Shaping a minibinder for a sigma-70 factor

How can a small helical protein cover a surface where greasy side chains lie among charged and polar ones? Burying nonpolar groups is favorable, but charges stripped of water need new partners. The target posing this problem is an RNA polymerase sigma-70 factor from Chitinophagaceae, and the binder has 81 residues. All structures and effects on binding described here come from computation, not experiment.

Target sequence: MKSSQFTETQIIDGLKSNDSRVFDYLFNEYYTQLQYFAERLVSNREEAQDIVITVFRKFWNLRENFGTQNNIKAFFYITVRNQCLDYLRYRQRFNEVKKEYESHLLSAEELKGSDHLIIESDLINRIYKEVQKLPNRCREIFILTYFKGLKTKEIATALQISESAVTTQRSLAIKYLKHAFSQEGYVFFCLVLASLEAQRS

Starting binder: MEEEIELLIAFYEISYKIFVDVLKEKGGYSEEEAEKIASELSDELFEEVIFAGGSPEAMLEGLEKAREIAEEYIEKNRKKR

Modelled complex:
Amino acid sequence: MKSSQFTETQIIDGLKSNDSRVFDYLFNEYYTQLQYFAERLVSNREEAQDIVITVFRKFWNLRENFGTQNNIKAFFYITVRNQCLDYLRYRQRFNEVKKEYESHLLSAEELKGSDHLIIESDLINRIYKEVQKLPNRCREIFILTYFKGLKTKEIATALQISESAVTTQRSLAIKYLKHAFSQEGYVFFCLVLASLEAQRS
Amino acid sequence: MEEEIELLIAFYEISYKIFVDVLKEKGGYSEEEAEKIASELSDELFEEVIFAGGSPEAMLEGLEKAREIAEEYIEKNRKKR
């Protein structure tokens, strides 16, 4: 049983005090997992190792900004994932490995096998259902804000109402949605809706 | 929790798509150029959200800024095109 030798507070404090024992602890906790994760994505052990080492160096340079272990874990996995995807896009543009790259994307099970890191599509259906329940003005302003990315002044001009009315209606929309979803579900709802707006534009 | 991480991944992917779409439509970048730039912008925004605590509220504030961030990039780099 490898229970933590450091509490969360000790980890955060140690990062701020430049304590190398905390770095060694985190390296030992995450390096092998991240290397396997990266290697499955890029199909190149040396590149995977280089990516993971680069991410640990970036982490150390940013160490004082982290507030929780979950944020540290999220930083590691998401940053490694993103650098792997950047590498695959770069390789595709400069190499004759396009078929291998596309095959890797089609076999996204490797990412799913790493703790459900892919958003499922049926969340979109939940979003459409709940948006239809918003009062008309609230729904309109919510869509203009989060789907179309308009600022308060732009919305006020488009709808010919005051900026304070826009702010009030937006707050009401958020209040309605918080009641309709758990806080976690509400965030997924908003994030997916913003994605749909970005694709439409 | 793992649910919190899933939310942050969703945030990253959504902001990345927003960046790509704005860069292509308003910036005139090719798909490949837009993807490279979007990766950089998404990394920076994601880090800002993480450093603010990675909360649902930080993620929503980041989404509200995403389009502006891409538009500012386009304006600053107009002469390179």
């Amino acid at each position: 049983m490898k229970s933590s030798q450091f509490t969360e507070t000790q980890i955060i404090d140690g990062l701020k005090s430049n304590d190398s024992r905390v770095f060694d602890y985190l390296f030992n906790e995450y390096y092998t997992q991240l290397q396997y994760f990266a290697e499955r994505l890029v199909s190149n052990r040396e590149e995977a190792q280089d990516i993971v080492i680069t991410v640990f160096r970036k982490f150390w340079n940013l160490r004082e900004n982290f507030g929780t272990q979950n944020n540290i874990k999220a930083f590691f996995y998401i940053t490694v994932r993103n650098q792997c995807l950047d590498y695959l896009r770069y390789r595709q543009r400069f190499n004759e490995v396009k078929k291998e790259y596309e095959s890797h994307l089609l076999s996204a099970e490797e990412l799913k096998g790493s703790d459900h890191l892919i958003i499922e599509s049926d969340l979109i259906n939940r979003i459409y259902k709940e948006v239809q329940k918003l009062p008309n003005r609230c729904r309109e302003i919510f869509i203009l804000t989060y789907f179309k990315g308009l600022k308060t002044k732009e919305i006020a001009t488009a709808l010919q109402i005051s900026e304070s009315a826009v702010t009030t209606q937006r707050s009401l929309a958020i209040k309605y949605l918080k009641h309709a979803f758990s806080q976690e579900g509400y965030v997924f709802f908003c994030l997916v809706l913003a994605s749909l707006e970005a694709q439409r534009s | 929790m793992e649910e919190e991480i899933e939310l942050l991944i969703a945030f990253y992917e959504i902001s990345y798509k927003i960046f790509v779409d704005v860069l292509k439509e308003k910036g005139g970048y090719s798909e490949e150029e837009a993807e490279k730039i979007a990766s950089e912008l998404s990394d920076e925004l994601f880090e800002e959200v993480i450093f603010a605590g990675g909360s649902p509220e930080a993620m929503l504030e980041g989404l509200e800024k995403a389009r502006e961030i891409a538009e500012e990039y386009i304006e600053k780099n107009r002469k390179k095109r």

Mutations are always in the binder. Each mutant is built on and compared with the baseline, the best design so far.

1. Q: What does E6Q/E32Q do? A: Predicted stability is about the same, and the starting design remains the baseline. Position 6, in the binder's first helix, only grazes the target around His116 as either acid or amide. Position 32, in the second helix, still rests against target Arg93. Neither charge seems essential here, although the binder shifts.

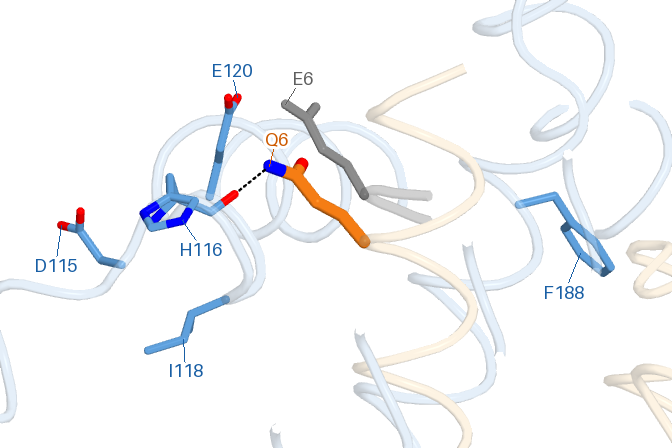
E6Q near target Asp115 and His116, with the old side chain gray, the new one orange and target residues blue. Throughout, dashed lines are the polar contacts of just the one model drawn; the text goes by what most predictions agree on, which may be fewer bonds.

2. Q: How does L7Y/I14L fare? A: It is predicted to stabilize the complex greatly and becomes the baseline. In the first helix, Leu7 lay against target Phe188. With the binder shifted, Tyr7 meets target Leu123, Phe181, Tyr186, Phe189 and Cys190, and hydrogen bonds to the Phe181 backbone. Position 14 trades target Leu191 for Leu193 and Leu196. A ring with a polar tip plausibly suits this aromatic patch, but neither mutation can be credited alone.

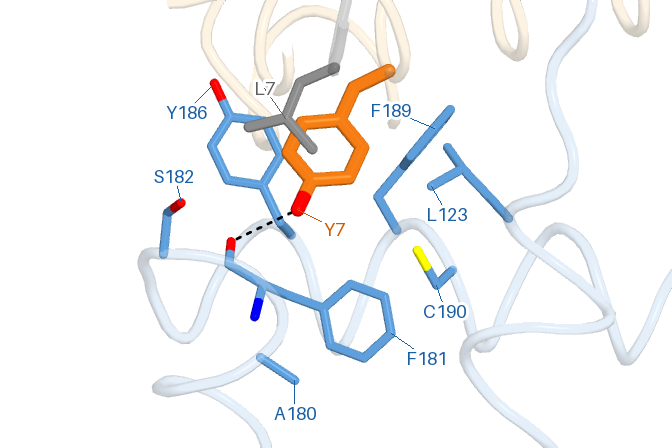
L7Y among target Leu123, Phe181, Tyr186 and Phe189.

3. Q: What follows from E35Q/E47D? A: The pair is predicted to destabilize the complex strongly. These second-helix glutamates formed salt bridges, Glu35 with target Arg93 and Glu47 with target Lys58. In the shifted pose, Gln35 hydrogen bonds to target Ser114, while Asp47 pairs with target Arg81. The original charge and reach may help position the helix.

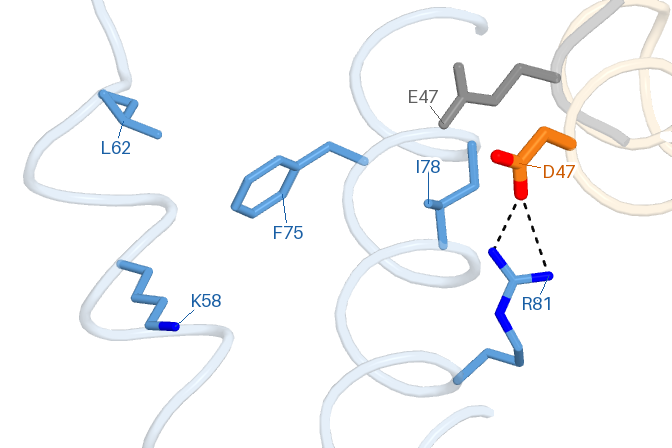
E47D with target Lys58, Ile78 and Arg81.

4. Q: What happens with E6W/A10S? A: A large destabilization is predicted. Binder Glu6 and Ala10 both leaned on target Leu123, and Glu6 formed a salt bridge with target Arg126. Tryptophan cannot replace that charge pair, but the mutant cannot be placed reliably, so the cause is uncertain.

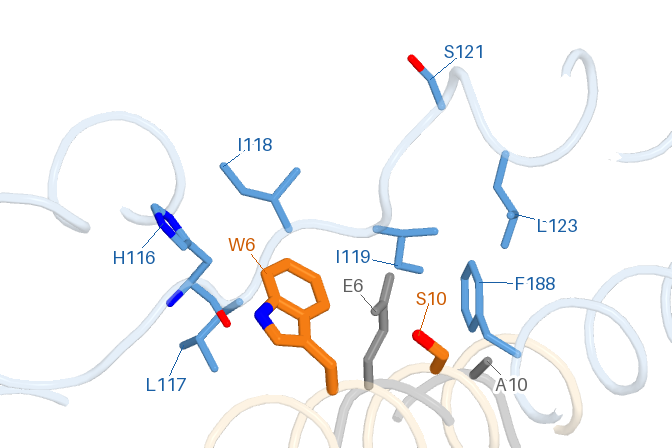
E6W/A10S near target Ile119, Leu123 and Phe188.

5. Q: Does E2Y change anything? A: It is predicted to destabilize the complex sharply. Binder Glu2 had no lasting partner, whereas Tyr2 lies against target Thr32 and Tyr36 in a different binding arrangement. An exposed ring may draw the binder toward a competing, poorer fit.

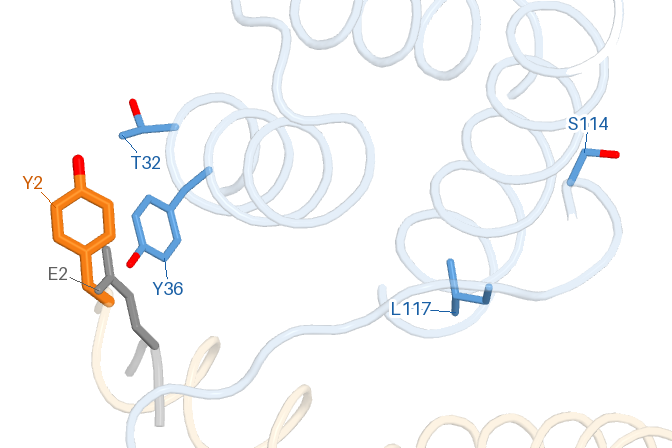
E2Y with target Thr32 and Tyr36.

6. Q: What is the effect of I50L? A: The mutation is predicted to stabilize the complex and joins the baseline. In the second helix, Ile50 touched target Phe66 and made a backbone hydrogen bond to target Asn71. Leu50 instead nestles against target Asn71 and Phe75. Since the two side chains are isomers, the gain probably reflects shape, with leucine branching farther from the backbone.

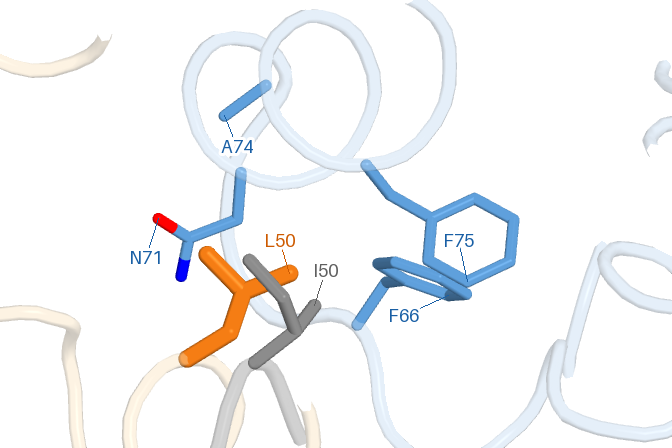
I50L beside target Phe66, Asn71 and Phe75.

7. Q: How does E2D compare? A: Predicted stability is essentially unchanged, so the baseline keeps Glu2. Glutamate brushed target Lys73, and aspartate brushes both Lys73 and Asn70. Either acid seems adequate at this fringe of the interface.

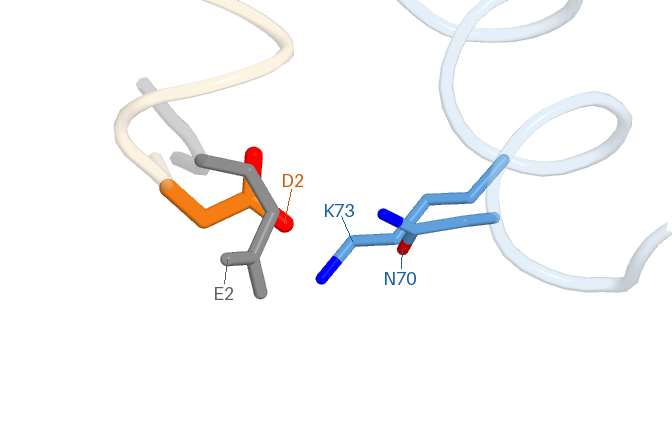
E2D near target Asn70 and Lys73.

8. Q: What about E6M? A: It is predicted to destabilize the complex severely. In this baseline Glu6 has no persistent target contact, and the mutant has no dependable pose, so contacts do not explain the loss. The earlier tolerance of glutamine hints that polarity matters here.

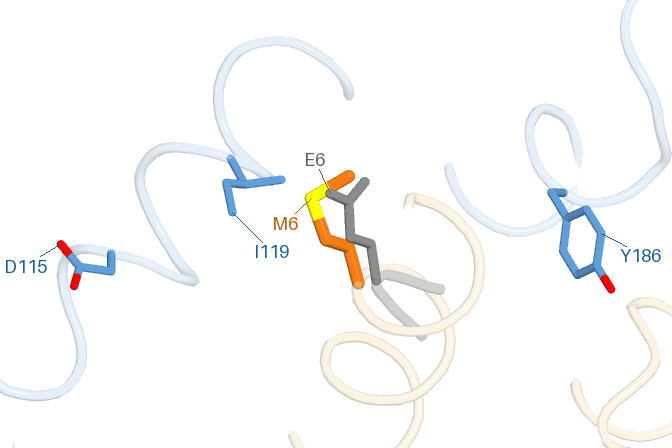
E6M with target Asp115, Ile119 and Tyr186.

9. Q: What comes of F46Y/F51M/E57L? A: The complex is predicted to be greatly destabilized. Binder Phe46 sat against target Phe75 and Ile78, and binder Phe51 against target Leu62, Asn65 and Phe66. Glu57, in the third helix, had no regular partner. Adding a hydroxyl to one ring and removing the other could spoil this packing, though the mutant's placement is unresolved.

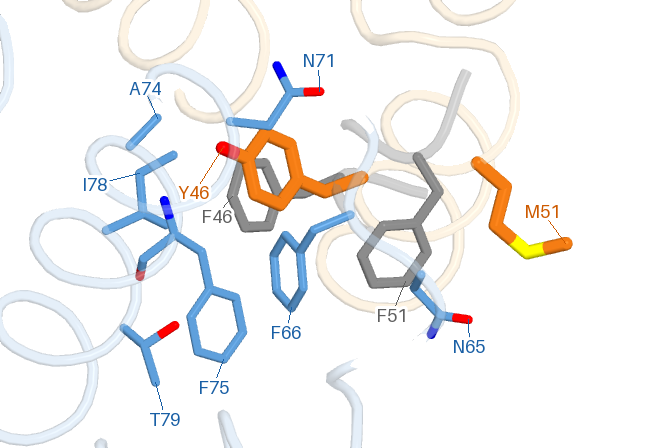
F46Y/F51M near target Asn65, Phe66, Phe75 and Ile78.

10. Q: How does the complex respond to Y12D/E35A/L60E? A: Strong destabilization is predicted. Binder Tyr12 lay against target Asn82, Glu35 paired with target Arg93, and Leu60 in the third helix met target Tyr146 and Phe188. No trustworthy pose emerges. A charge beside aromatic rings and a lost salt bridge are both plausible costs.

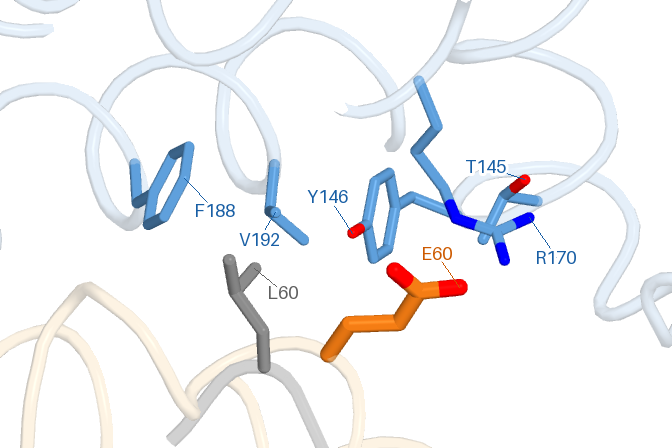
L60E, laid onto the baseline pose, near target Tyr146 and Phe188.

11. Q: What does Y7A/V22I do? A: It is predicted to destabilize the complex. Binder Tyr7 rested on target Gly185 and Tyr186 in this baseline. Ala7 loses that contact, and the binder shifts. Position 22 has no consistent target contact before or after, making the missing ring the likelier cause.

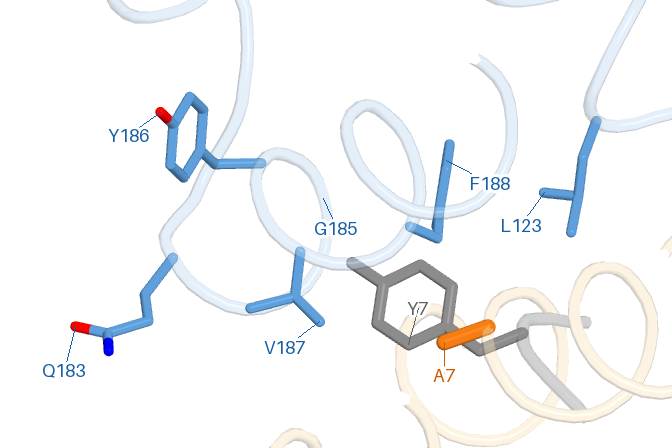
Y7A beside target Gly185 and Tyr186.

12. Q: How does F11R/Y12S/E64P fare? A: Together these mutations are predicted to destabilize the complex heavily. Binder Phe11 skimmed target Phe189, Tyr12 met target Asn82, and Glu64 met target Tyr146. The new contacts cannot be assigned, but losing aromatic bulk may loosen the first helix, and proline may distort the third.

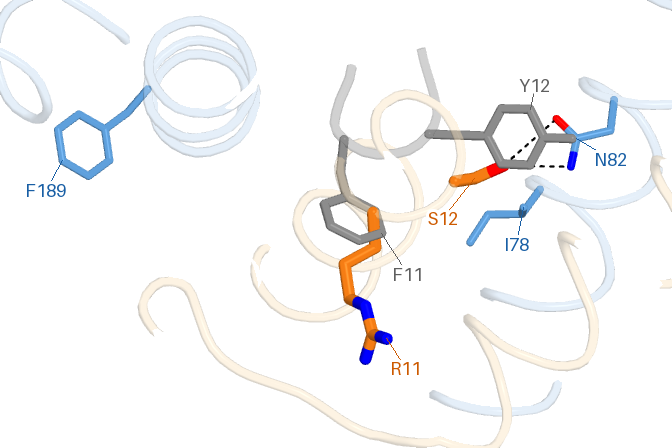
F11R/Y12S with target Ile78, Asn82 and Phe189.

13. Q: What results from E6M/I9S? A: The prediction is a large destabilization. Binder Ile9 fitted against target Ile78 and Arg81, whereas Ser9 scarcely reaches Ala74 and Ile78. Position 6, previously free, now meets target Phe188, and the pose shifts so that binder Tyr12 leaves target Asn82 for Asn70 and Lys73. Ile9 may hold the helix in register, but E6M alone was already very costly.

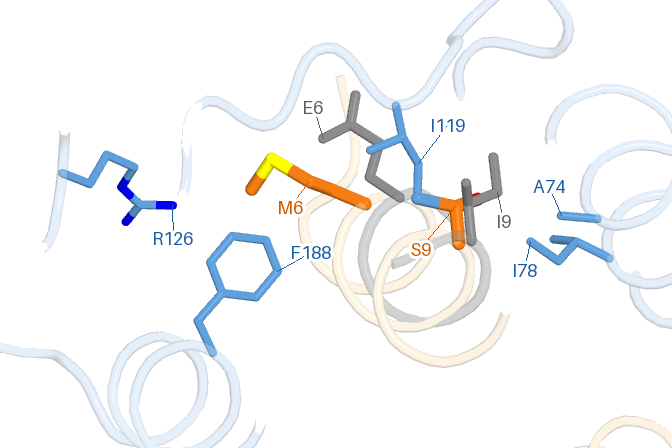
E6M/I9S near target Ala74, Ile78 and Phe188, with the old binder laid onto the new pose.

14. Q: What happens with E3Y/L14M/E47V? A: This mutant is predicted to destabilize the complex greatly. Binder Glu3 had no fixed partner, Leu14 touched target Val192 and Leu193, and Glu47 paired with target Lys58. Valine cannot keep that salt bridge, but without a reliable pose the blame cannot be divided.

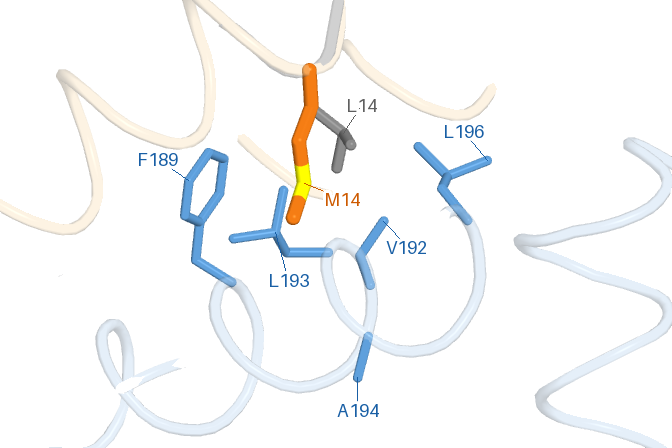
L14M, laid onto the baseline pose, near target Val192 and Leu193.

15. Q: What is the effect of F46L? A: On its own, it is predicted to destabilize the complex severely. Binder Phe46 covered target Phe75 and Ile78, and with leucine the binder finds no convincing position. Nonpolar character alone appears insufficient, and the patch probably needs the broad, flat ring.

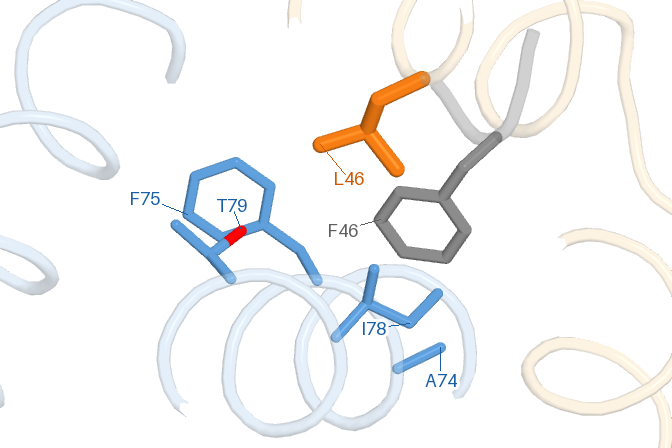
F46L beside target Phe75 and Ile78.

16. Q: How does L60A/E64K compare? A: A steep loss of stability is predicted. Both third-helix residues contacted target Tyr146, and Leu60 also reached target Phe188. Ala60 holds no contact, Lys64 only grazes target Ala194, and as the pose shifts, binder Tyr16 loses its hydrogen bond to target Arg89. Reduced packing and charge reversal could each contribute.

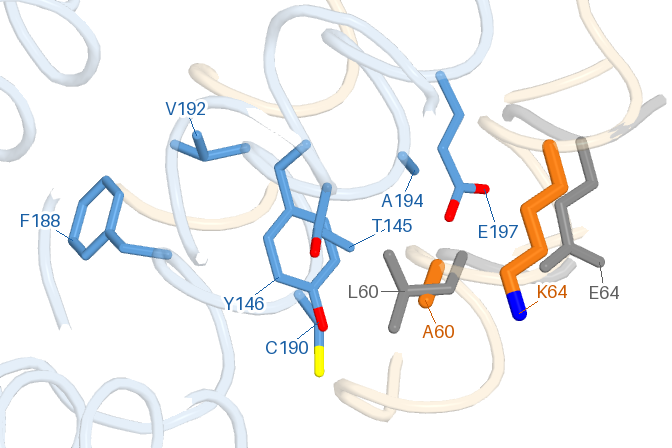
L60A/E64K with target Tyr146, Phe188 and Ala194.

17. Q: What follows from E4L/A10F/E13D? A: The combination is predicted to stabilize the complex and becomes the baseline. Binder Ala10 hardly reached target Phe189, while Phe10 settles among target Leu123, Phe188, Leu191 and Val192. Asp13 keeps the salt bridge that Glu13 made with target Arg81, and position 4, formerly free, brushes target Asn70 and Asn71. Filling the nonpolar patch is the likeliest benefit, although A10F is not tested alone.

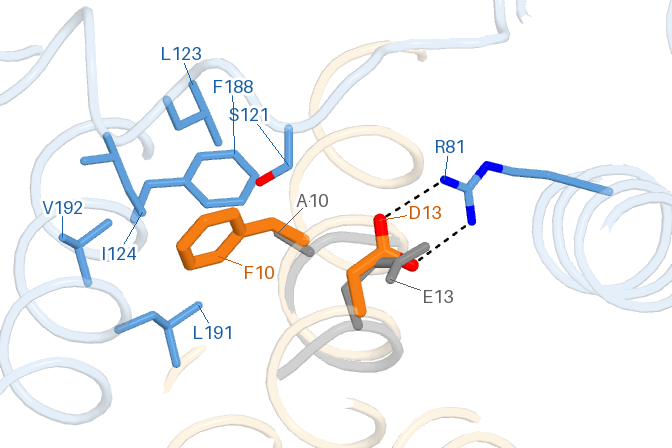
A10F/E13D among target Arg81, Leu123, Phe188, Leu191 and Val192.

18. Q: What does F51K do? A: It is predicted to destabilize the complex strongly. Binder Phe51 lay across target Leu62, Asn65 and Phe66, and the mutant has no well-defined placement. A flexible, charged lysine is probably a poor substitute for a ring on this largely nonpolar surface.

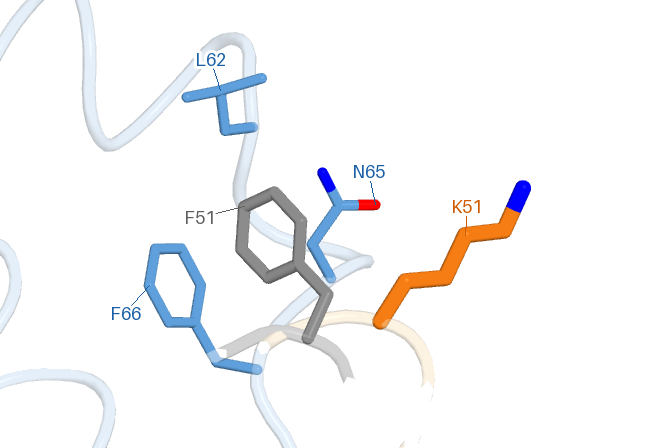
F51K near target Leu62, Asn65 and Phe66.

The best design is mutant 17, which carries E4L/L7Y/A10F/E13D/I14L/I50L. Its interface is modelled with confidence, and its complex is predicted to be far more stable than the starting one.

Final binder: MEELIEYLIFFYDLSYKIFVDVLKEKGGYSEEEAEKIASELSDELFEEVLFAGGSPEAMLEGLEKAREIAEEYIEKNRKKR

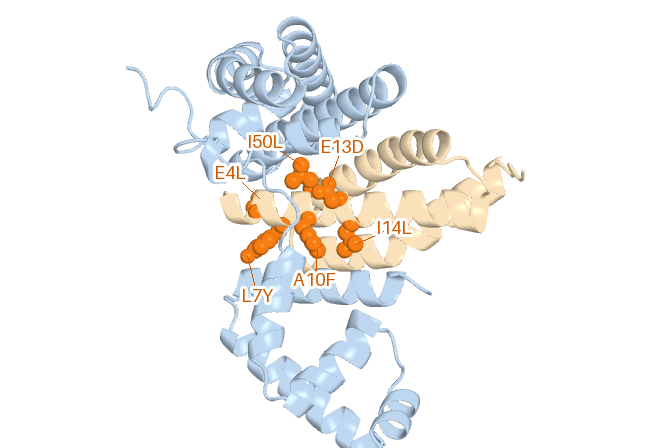
The whole final complex, with the target pale blue, the binder pale orange and side chains that differ from the start as orange spheres.

For this target, the predictions favor aromatic and aliphatic side chains on two nonpolar patches. On one, binder Phe46, Leu50 and Phe51 cover target Leu62, Phe66, Phe75 and Ile78, with binder Ile9 alongside. Single mutations support the choices at 46, 50 and 51. On the other, binder Tyr7, Phe10 and Leu60 gather around target Phe188 and Leu191, with binder Leu14 nearby, though this evidence comes from combined mutations.

Around these patches, the predictions favor acids facing the target's bases: binder Glu6 with Arg126, Asp13 with Arg81, Glu35 with Arg93 and Glu47 with Lys58. They argue against giving up the rings at binder positions 46 and 51, or placing tyrosine at 2 or a large nonpolar residue at 6. Less directly, they also disfavor shrinking positions 7, 9, 12 and 60 or disturbing the salt bridges at 35 and 47.